A binder for this site on holo-[acyl-carrier-protein] synthase, from an unclassified member of the Bacillota, faced two kinds of chemistry at once. The target's strands and neighboring helices mix aliphatic side chains, which favor burial, with arginines and a glutamate, whose charges need water or a polar partner.

The target sequence: MTPGIGIDLVSITRIERIYRRYPRRFLNKLFSDPEKENFKQRNGSPASLAARFAAKEAVLKALGCGIGPAALHEVEIIAPRGHQPRVRLHGAALEIARRQKITTVALSMTHEPPFACAAAVVSAALPGIVEQPSGKNNF

The starting binder, a nanobody: QVQLAESGGGLVQPGGSLRLSCSASGGFYGADSVGWYRQAPGKQRELVASIVLVPVSRTNYADSVKGRFTISRDNVEKRVYLEMNNLKPEDTAVYYCNAKIGSTAYWGQGTQVTVSS

The predicted pose of the binder on its target:
């Protein structure tokens, strides 16, 4: 299976302008409920907002589903403190990934004003991959 | 720092049902997977059921419990459940809740389930 690849580059100032003009509508389009709460608690910057927008677009492109089939809030970015960001899919994005048998989404995002950028790679599990046994002496 | 607490274990007759519950300090938001394992006396710990949450959610069951056990989560990601139906003596074990966040695994203390006449 050939991995899917997506990249997205966004203007931080354009994202900031849209957010200032339509704050509630923009966040509802962009974020799941937990993501909205996290953004508010962390006093999220325009650069962080743009990076997450780019990240979600990159993931959708990697799934091969451009604008329309799936909403940005269906690509949830999970970034607990001390851990690398991970992706959780919902709704139509989840169904598209299931049909493609995707098990892995790698995501990287960055910003260098005035731009934010993200890249995503999706892939299916390879046959014969075995999860490490857990629990024995690892208690 | 995450602490898991199991509840709902006990003594039940063959054919009976139990529902296990697990809570986590701070909830399960951000978990990559959650699940239930069990260990019977003299045996190795084995996976019973899991929910993989990232990137594509899916559930996994041990063959020995398929069709009888159901793993689920609540809507607010505070609890994980194992609904156990048609229990058999071979289901007797200590059941452990598990959560994985990144590369770190967290375990509960376990709850005893005993299926006996």
């Amino acid at each position: 299976m050939t991995p899917g690849i997506g990249i997205d580059l966004v203007s931080i100032t354009r994202i900031e302008r849209i957010y200032r003009r339509y704050p509630r509508r923009f966040l509802n389009k962009l974020f799941s409920d937990p993501e909205k709460e996290n953004f508010k608690q962390r006093n999220g910057s325009p650069a962080s907002l743009a990076a997450r927008f780019a990240a979600k677009e990159a993931v959708l492109k990697a799934l091969g589903c451009g604008i329309g089939p799936a909403a940005l809030h269906e690509v949830e970015i999970i970034a607990p403190r001390g851990h690398q960001p991970r992706v959780r899919l919902h709704g139509a994005a989840l169904e598209i990934a299931r049909r493609q048998k995707i098990t892995t989404v790698a995501l990287s995002m960055t910003h260098e004003p005035p731009f934010a950028c993200a890249a995503a790679v999706v892939s299916a599990a390879l046959p014969g991959i075995v999860e490490q046994p857990s629990g024995k002496n690892n208690f | 720092q995450v602490q898991l607490a199991e509840s709902g274990g006990g003594l039940v007759q063959p054919g009976g049902s139990l529902r296990l519950s697990c809570s986590a300090s701070g909830g399960f938001y951000g978990a990559d997977s959650v699940g239930w394992y069990r260990q019977a006396p003299g045996k190795q710990r084995e996976l019973v059921a899991s929910i993989v949450l990232v990137p594509v959610s899916r559930t996994n069951y041990a063959d020995s419990v398929k069709g009888r056990f159901t793993i689920s989560r609540d809507n607010v990601e505070k609890r994980v459940y194992l609904e156990m139906n048609n229990l058999k003596p071979e289901d007797t074990a200590v059941y452990y809740c598990n959560a994985k966040i990144g590369s770190t695994a967290y375990w509960g203390q376990g709850t005893q389930v005993t299926v006996s006449s």

Every structure and binding outcome described here was computed rather than measured. Residues are numbered sequentially along each chain, without an antibody numbering scheme. All changes were made in the binder, and each variant was compared with its parent, the best design up to that point.

Ala31Leu+Asp32Glu, in CDR1, was predicted to be deleterious. In the parent, Ala31 only grazed target Arg88, while Asp32 lay against target Arg86 and formed a salt bridge with it. The variant could not be placed reliably on the target. Glutamate keeps the charge, so either its extra length or the leucine's bulk may have been the problem.

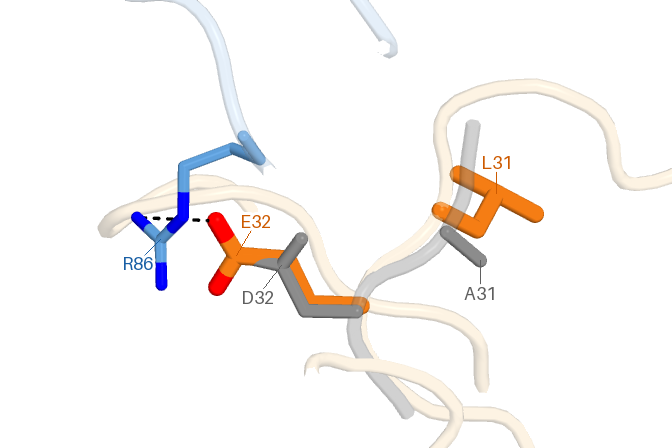
Ala31Leu+Asp32Glu near target Arg86, with old side chains in gray, new ones in orange and target residues in blue. The close-ups each come from a single predicted structure, whose polar contacts are dashed; the description keeps to bonds found in a majority of the models.

With Val56Arg, in CDR2, predicted binding was weaker. The valine had nestled among target Leu94, Arg98 and Ile102, and no dependable binding mode emerged with arginine. A long, positive side chain probably suited neither the hydrophobic neighbors nor the charge already there.

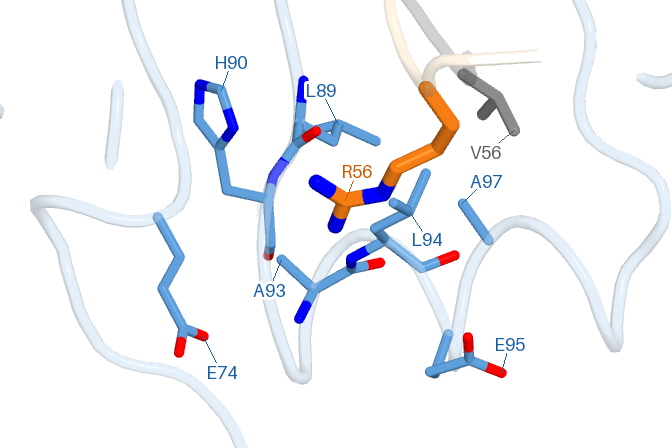
Val56Arg laid onto the parent's pose, near target Leu89, Leu94 and Ala97.

Asp32Phe+Val54Ile was predicted to destabilize the complex. Phenylalanine removed the charge that paired with target Arg86, while isoleucine enlarged a CDR2 side chain resting on target Val87 and Arg88. The resulting arrangement was uncertain, and this variant alone could not separate the two effects.

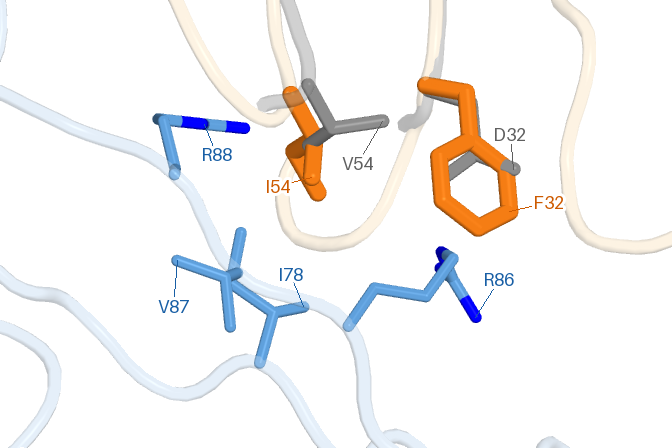
Asp32Phe+Val54Ile laid onto the parent's pose, with target Ile78, Arg86, Val87 and Arg88.

Predicted binding was weaker for Asp32Asn+Ile101His. Asparagine has roughly aspartate's shape but cannot form its salt bridge to target Arg86, and histidine replaced a CDR3 isoleucine that had touched target His83. The model gave no trustworthy placement, and either change could have been responsible.

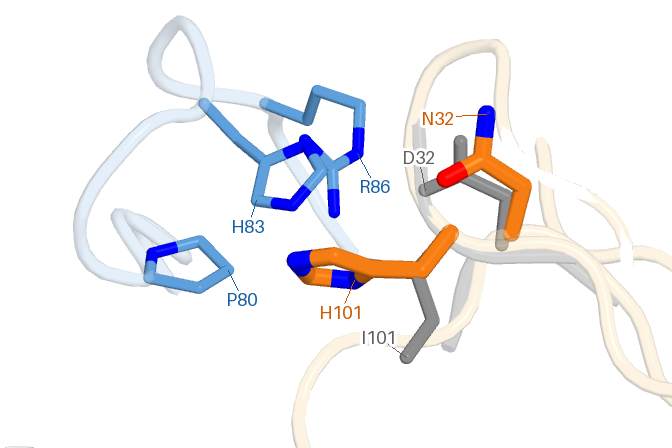
Asp32Asn+Ile101His laid onto the parent's pose, with target Pro80, His83 and Arg86.

Val54Ile alone was predicted to be beneficial, and this variant became the parent. Where valine had touched target Val87 and Arg88, isoleucine lay against Arg86 and Arg88, perhaps because its extra carbon reached their aliphatic stems better. The binder shifted, and its Ile101 lost contact with target His83. In hindsight, Asp32Phe was the likely liability in the earlier pair.

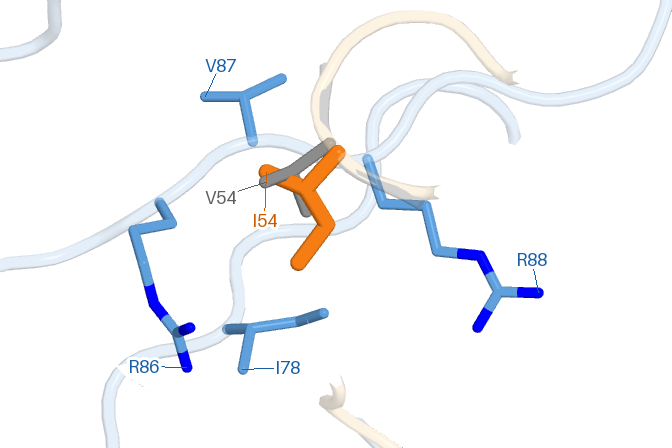
Val54Ile among target Ile78, Arg86, Val87 and Arg88.

Tyr29Leu+Leu53Glu+Pro55Phe was predicted to be strongly deleterious. Binder Leu53 had only brushed target Arg88, but Tyr29 had rested on target Pro34 and Glu76 and hydrogen-bonded to the latter. Binder Pro55 had sat against target Thr103, Thr104 and Val105, with a backbone-to-backbone hydrogen bond to Leu89. Disturbing both well-connected positions plausibly explains why no convincing complex formed.

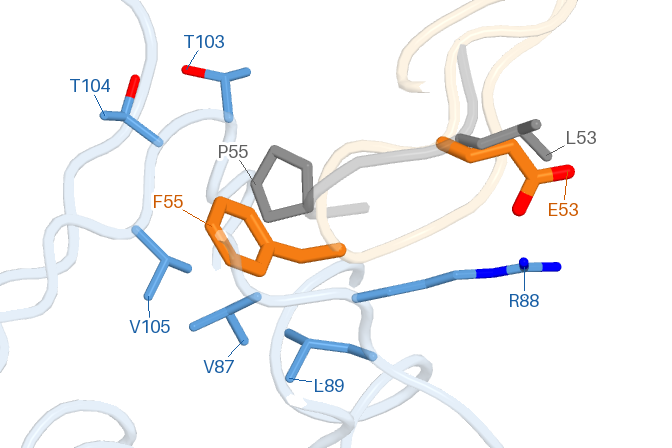
Leu53Glu and Pro55Phe laid onto the parent's pose, near target Arg88, Leu89 and Thr103 to Val105.

For Tyr29Gln+Asp32Thr, predicted binding was much weaker. The variant had no well-defined position on the target. Both new side chains can form hydrogen bonds, but glutamine offers no ring to lay against target Pro34, and threonine no charge for target Arg86. Polarity alone was apparently not enough.

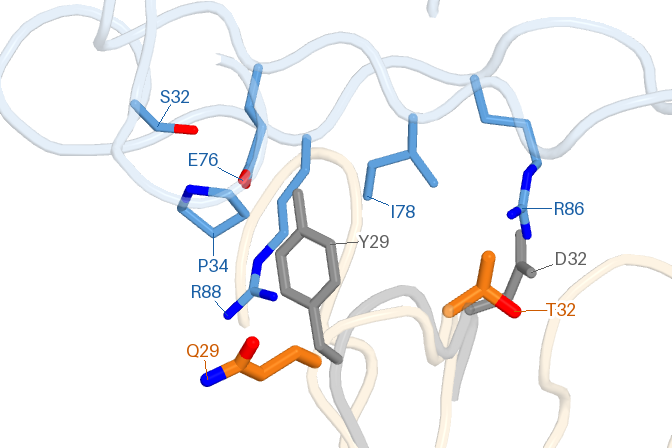
Tyr29Gln+Asp32Thr laid onto the parent's pose, near target Pro34, Glu76 and Arg86.

Tyr29Phe was predicted to destabilize the complex severely. Phenylalanine keeps the ring and lacks only the hydroxyl, yet the binder could no longer be positioned with confidence. This suggests that the hydrogen bond to target Glu76 was central to the tyrosine's role.

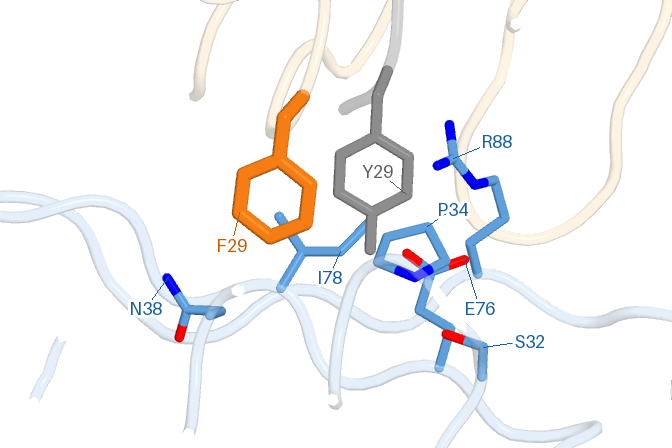
Tyr29Phe near target Pro34, Glu76 and Ile78.

Pro55Arg made predicted binding far weaker. No reliable interface replaced the proline's contacts with target Thr103 to Val105. Proline restricts the backbone and may have held CDR2 in shape for its hydrogen bond to target Leu89, something neither arginine nor the earlier phenylalanine would do as well.

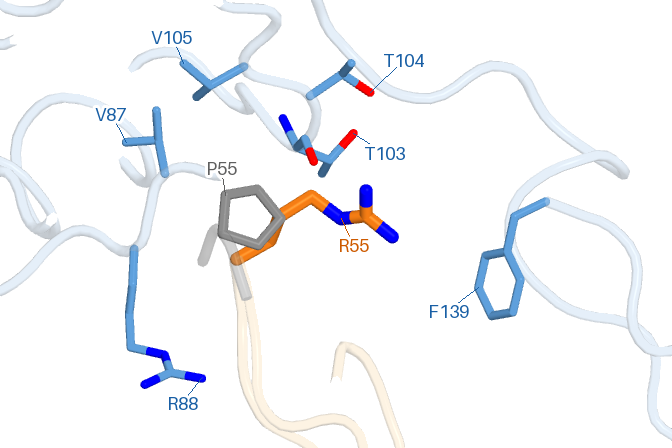
Pro55Arg near target Val87, Arg88 and Thr103 to Val105.

Gly30Phe+Gly102Ala was predicted to be deleterious. Binder Gly30 had made a backbone hydrogen bond to target Arg86, a residue that Gly102 scarcely reached. Now Phe30 met target Ile78 and Pro80, and Ala102 met target His83. The binder moved, gaining backbone hydrogen bonds from Tyr29 and Ala31 to target Arg88 and a contact between its Tyr37 and target Gly135. These added contacts do not explain the outcome.

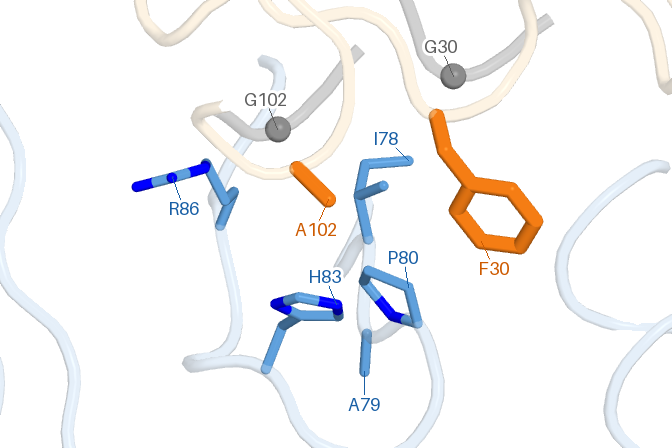
Gly30Phe+Gly102Ala near target Ile78, Pro80, His83 and Arg86.

Gly30Pro+Gly102Leu was predicted to stabilize the complex greatly, and both changes were carried forward. Pro30 traded the glycine's hydrogen bond for contact with target Ile78, while Leu102 spread across target Pro80, His83 and Arg86. Target Arg88 lost binder Ile54 but gained contacts with binder Tyr29 and Leu53, plus a hydrogen bond to the Ala31 backbone. Proline may have stiffened CDR1 while leucine covered surface beyond glycine's reach, though their shares were not isolated.

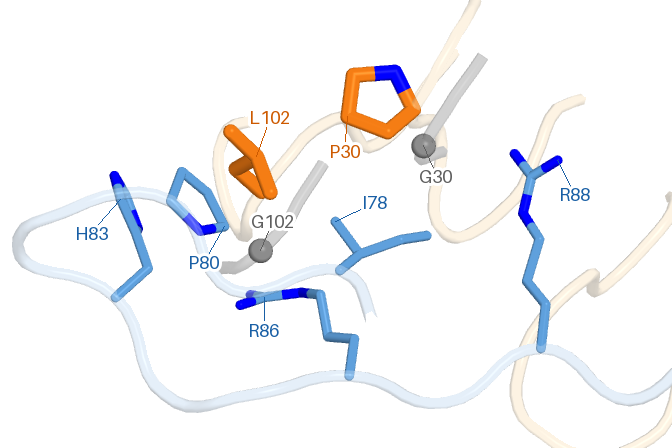
Gly30Pro+Gly102Leu with target Ile78, Pro80, His83, Arg86 and Arg88.

With Ala31Ile+Ser57Glu+Ile101Arg, predicted binding was weaker. Ile31 lost the alanine's backbone hydrogen bond to target Arg88, and position 101 made no lasting contact before or after. Glu57 kept the serine's backbone hydrogen bond to target Arg98, dropped its other bond to that residue and formed a salt bridge with target Arg88. As the binder shifted, Ile54 replaced Tyr29 and Leu53 against that arginine, Arg58 reached target Thr103, and Val56 left target Arg98. No single change could be blamed.

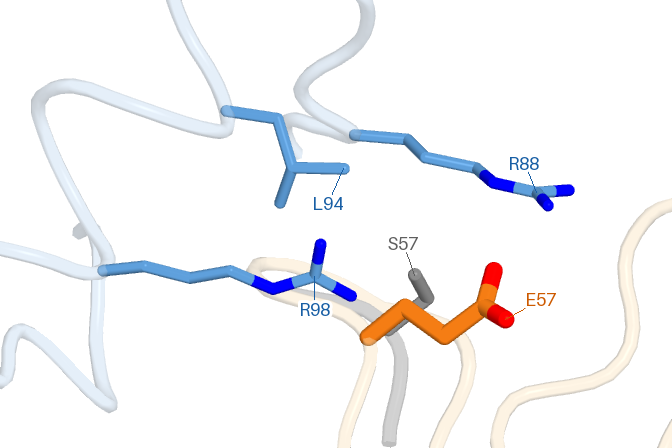
Ser57Glu with target Arg88, Leu94 and Arg98.

On its own, Ile101Arg was predicted to be highly deleterious. The binding mode became uncertain even though the parent's isoleucine had no consistent contact with the target, so contacts offer no explanation. An altered CDR3 shape or extra positive charge near an arginine-rich site is conceivable, although the preceding variant carried the same change at a smaller cost.

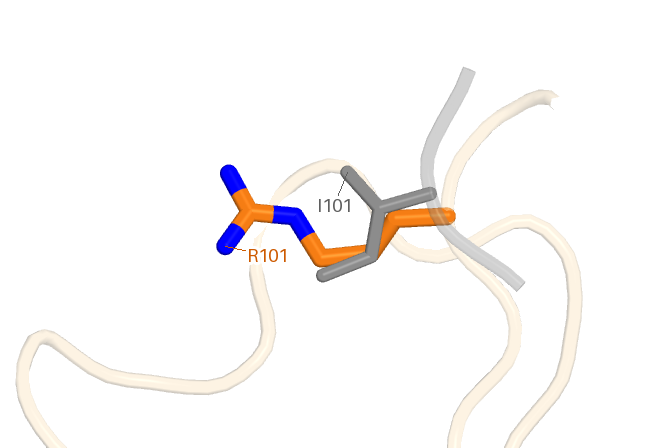
Ile101Arg, with no target residue close enough to be drawn.

Val52Ile+Ser57Glu+Ser103Asn gave stronger predicted binding and became the parent. Glu57 again paired with target Arg88 and kept the backbone hydrogen bond to target Arg98. Position 52 had no persistent contact in either form, and Asn103 only skimmed target Arg86, to which the serine had hydrogen-bonded. In the shifted pose, Ile54 regained target Arg88 and Arg58 met target Thr103, while Tyr29 and Ala31 let go of target Arg88, and Val56 of target Arg98. The salt bridge may have helped, but Ser57Glu was never tested alone and had also appeared in a variant predicted to bind more weakly.

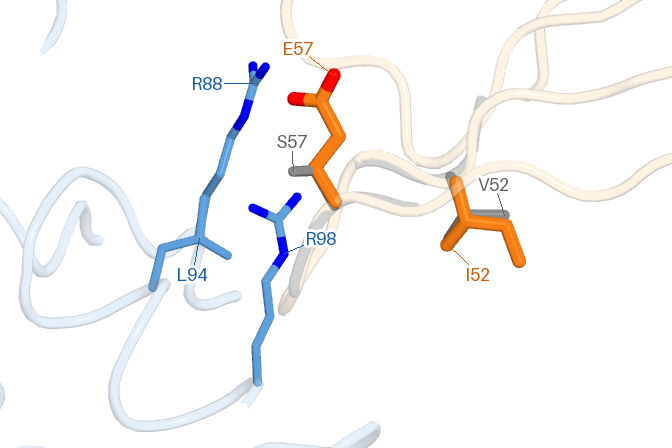
Val52Ile and Ser57Glu with target Arg88, Leu94 and Arg98.

Arg58Ile+Leu102Ala was predicted to destabilize the complex markedly. Ile58 lost the arginine's contact with target Thr103, and Ala102 reached target His83 but no longer Pro80. The binder moved, and its Glu57 salt bridge to target Arg88 broke. Alanine may be too short for position 102, though both of its appearances came with another change.

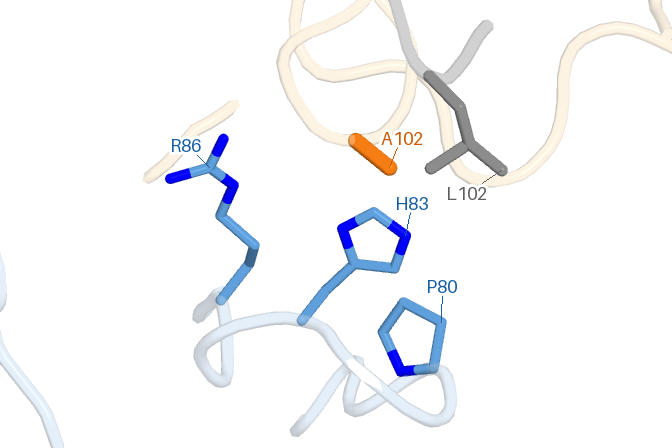
Leu102Ala with target Pro80, His83 and Arg86.

The best design overall therefore carried Gly30Pro+Val52Ile+Val54Ile+Ser57Glu+Gly102Leu+Ser103Asn. Its predicted binding was far stronger than that of the starting nanobody, and its interface was modelled with confidence.

Its sequence: QVQLAESGGGLVQPGGSLRLSCSASGGFYPADSVGWYRQAPGKQRELVASIILIPVERTNYADSVKGRFTISRDNVEKRVYLEMNNLKPEDTAVYYCNAKILNTAYWGQGTQVTVSS

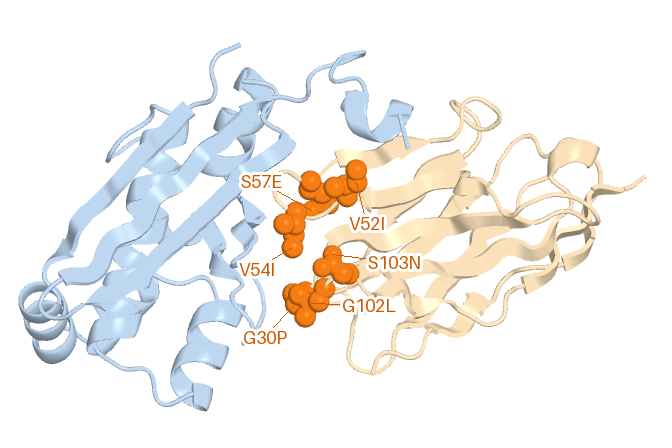
The final complex, with the target in pale blue, the binder in pale orange and side chains that differ from the start as orange spheres.

For this target, the predictions favored a binder that engaged both the charged tips and the aliphatic stems of the arginines. That meant Asp32 opposite target Arg86, Glu57 and framework Glu77 opposite target Arg88, and Leu53 and Ile54 supplying nonpolar contact with this arginine pair. They also favored tyrosine, hydroxyl included, at position 29 for target Glu76, proline at 55 beside target Leu89 and Thr103 to Val105, and a compact hydrophobic residue at 56 against target Leu94 and Ile102. Binder Pro30 and Leu102 were favored as a pair, covering target Ile78, Pro80 and His83.

The predictions argued against arginine at binder positions 55, 56 and 101, and against even a conservative replacement of Tyr29. Less directly, because other changes came along, they also disfavored replacing Asp32, enlarging Ala31 or shortening Leu102.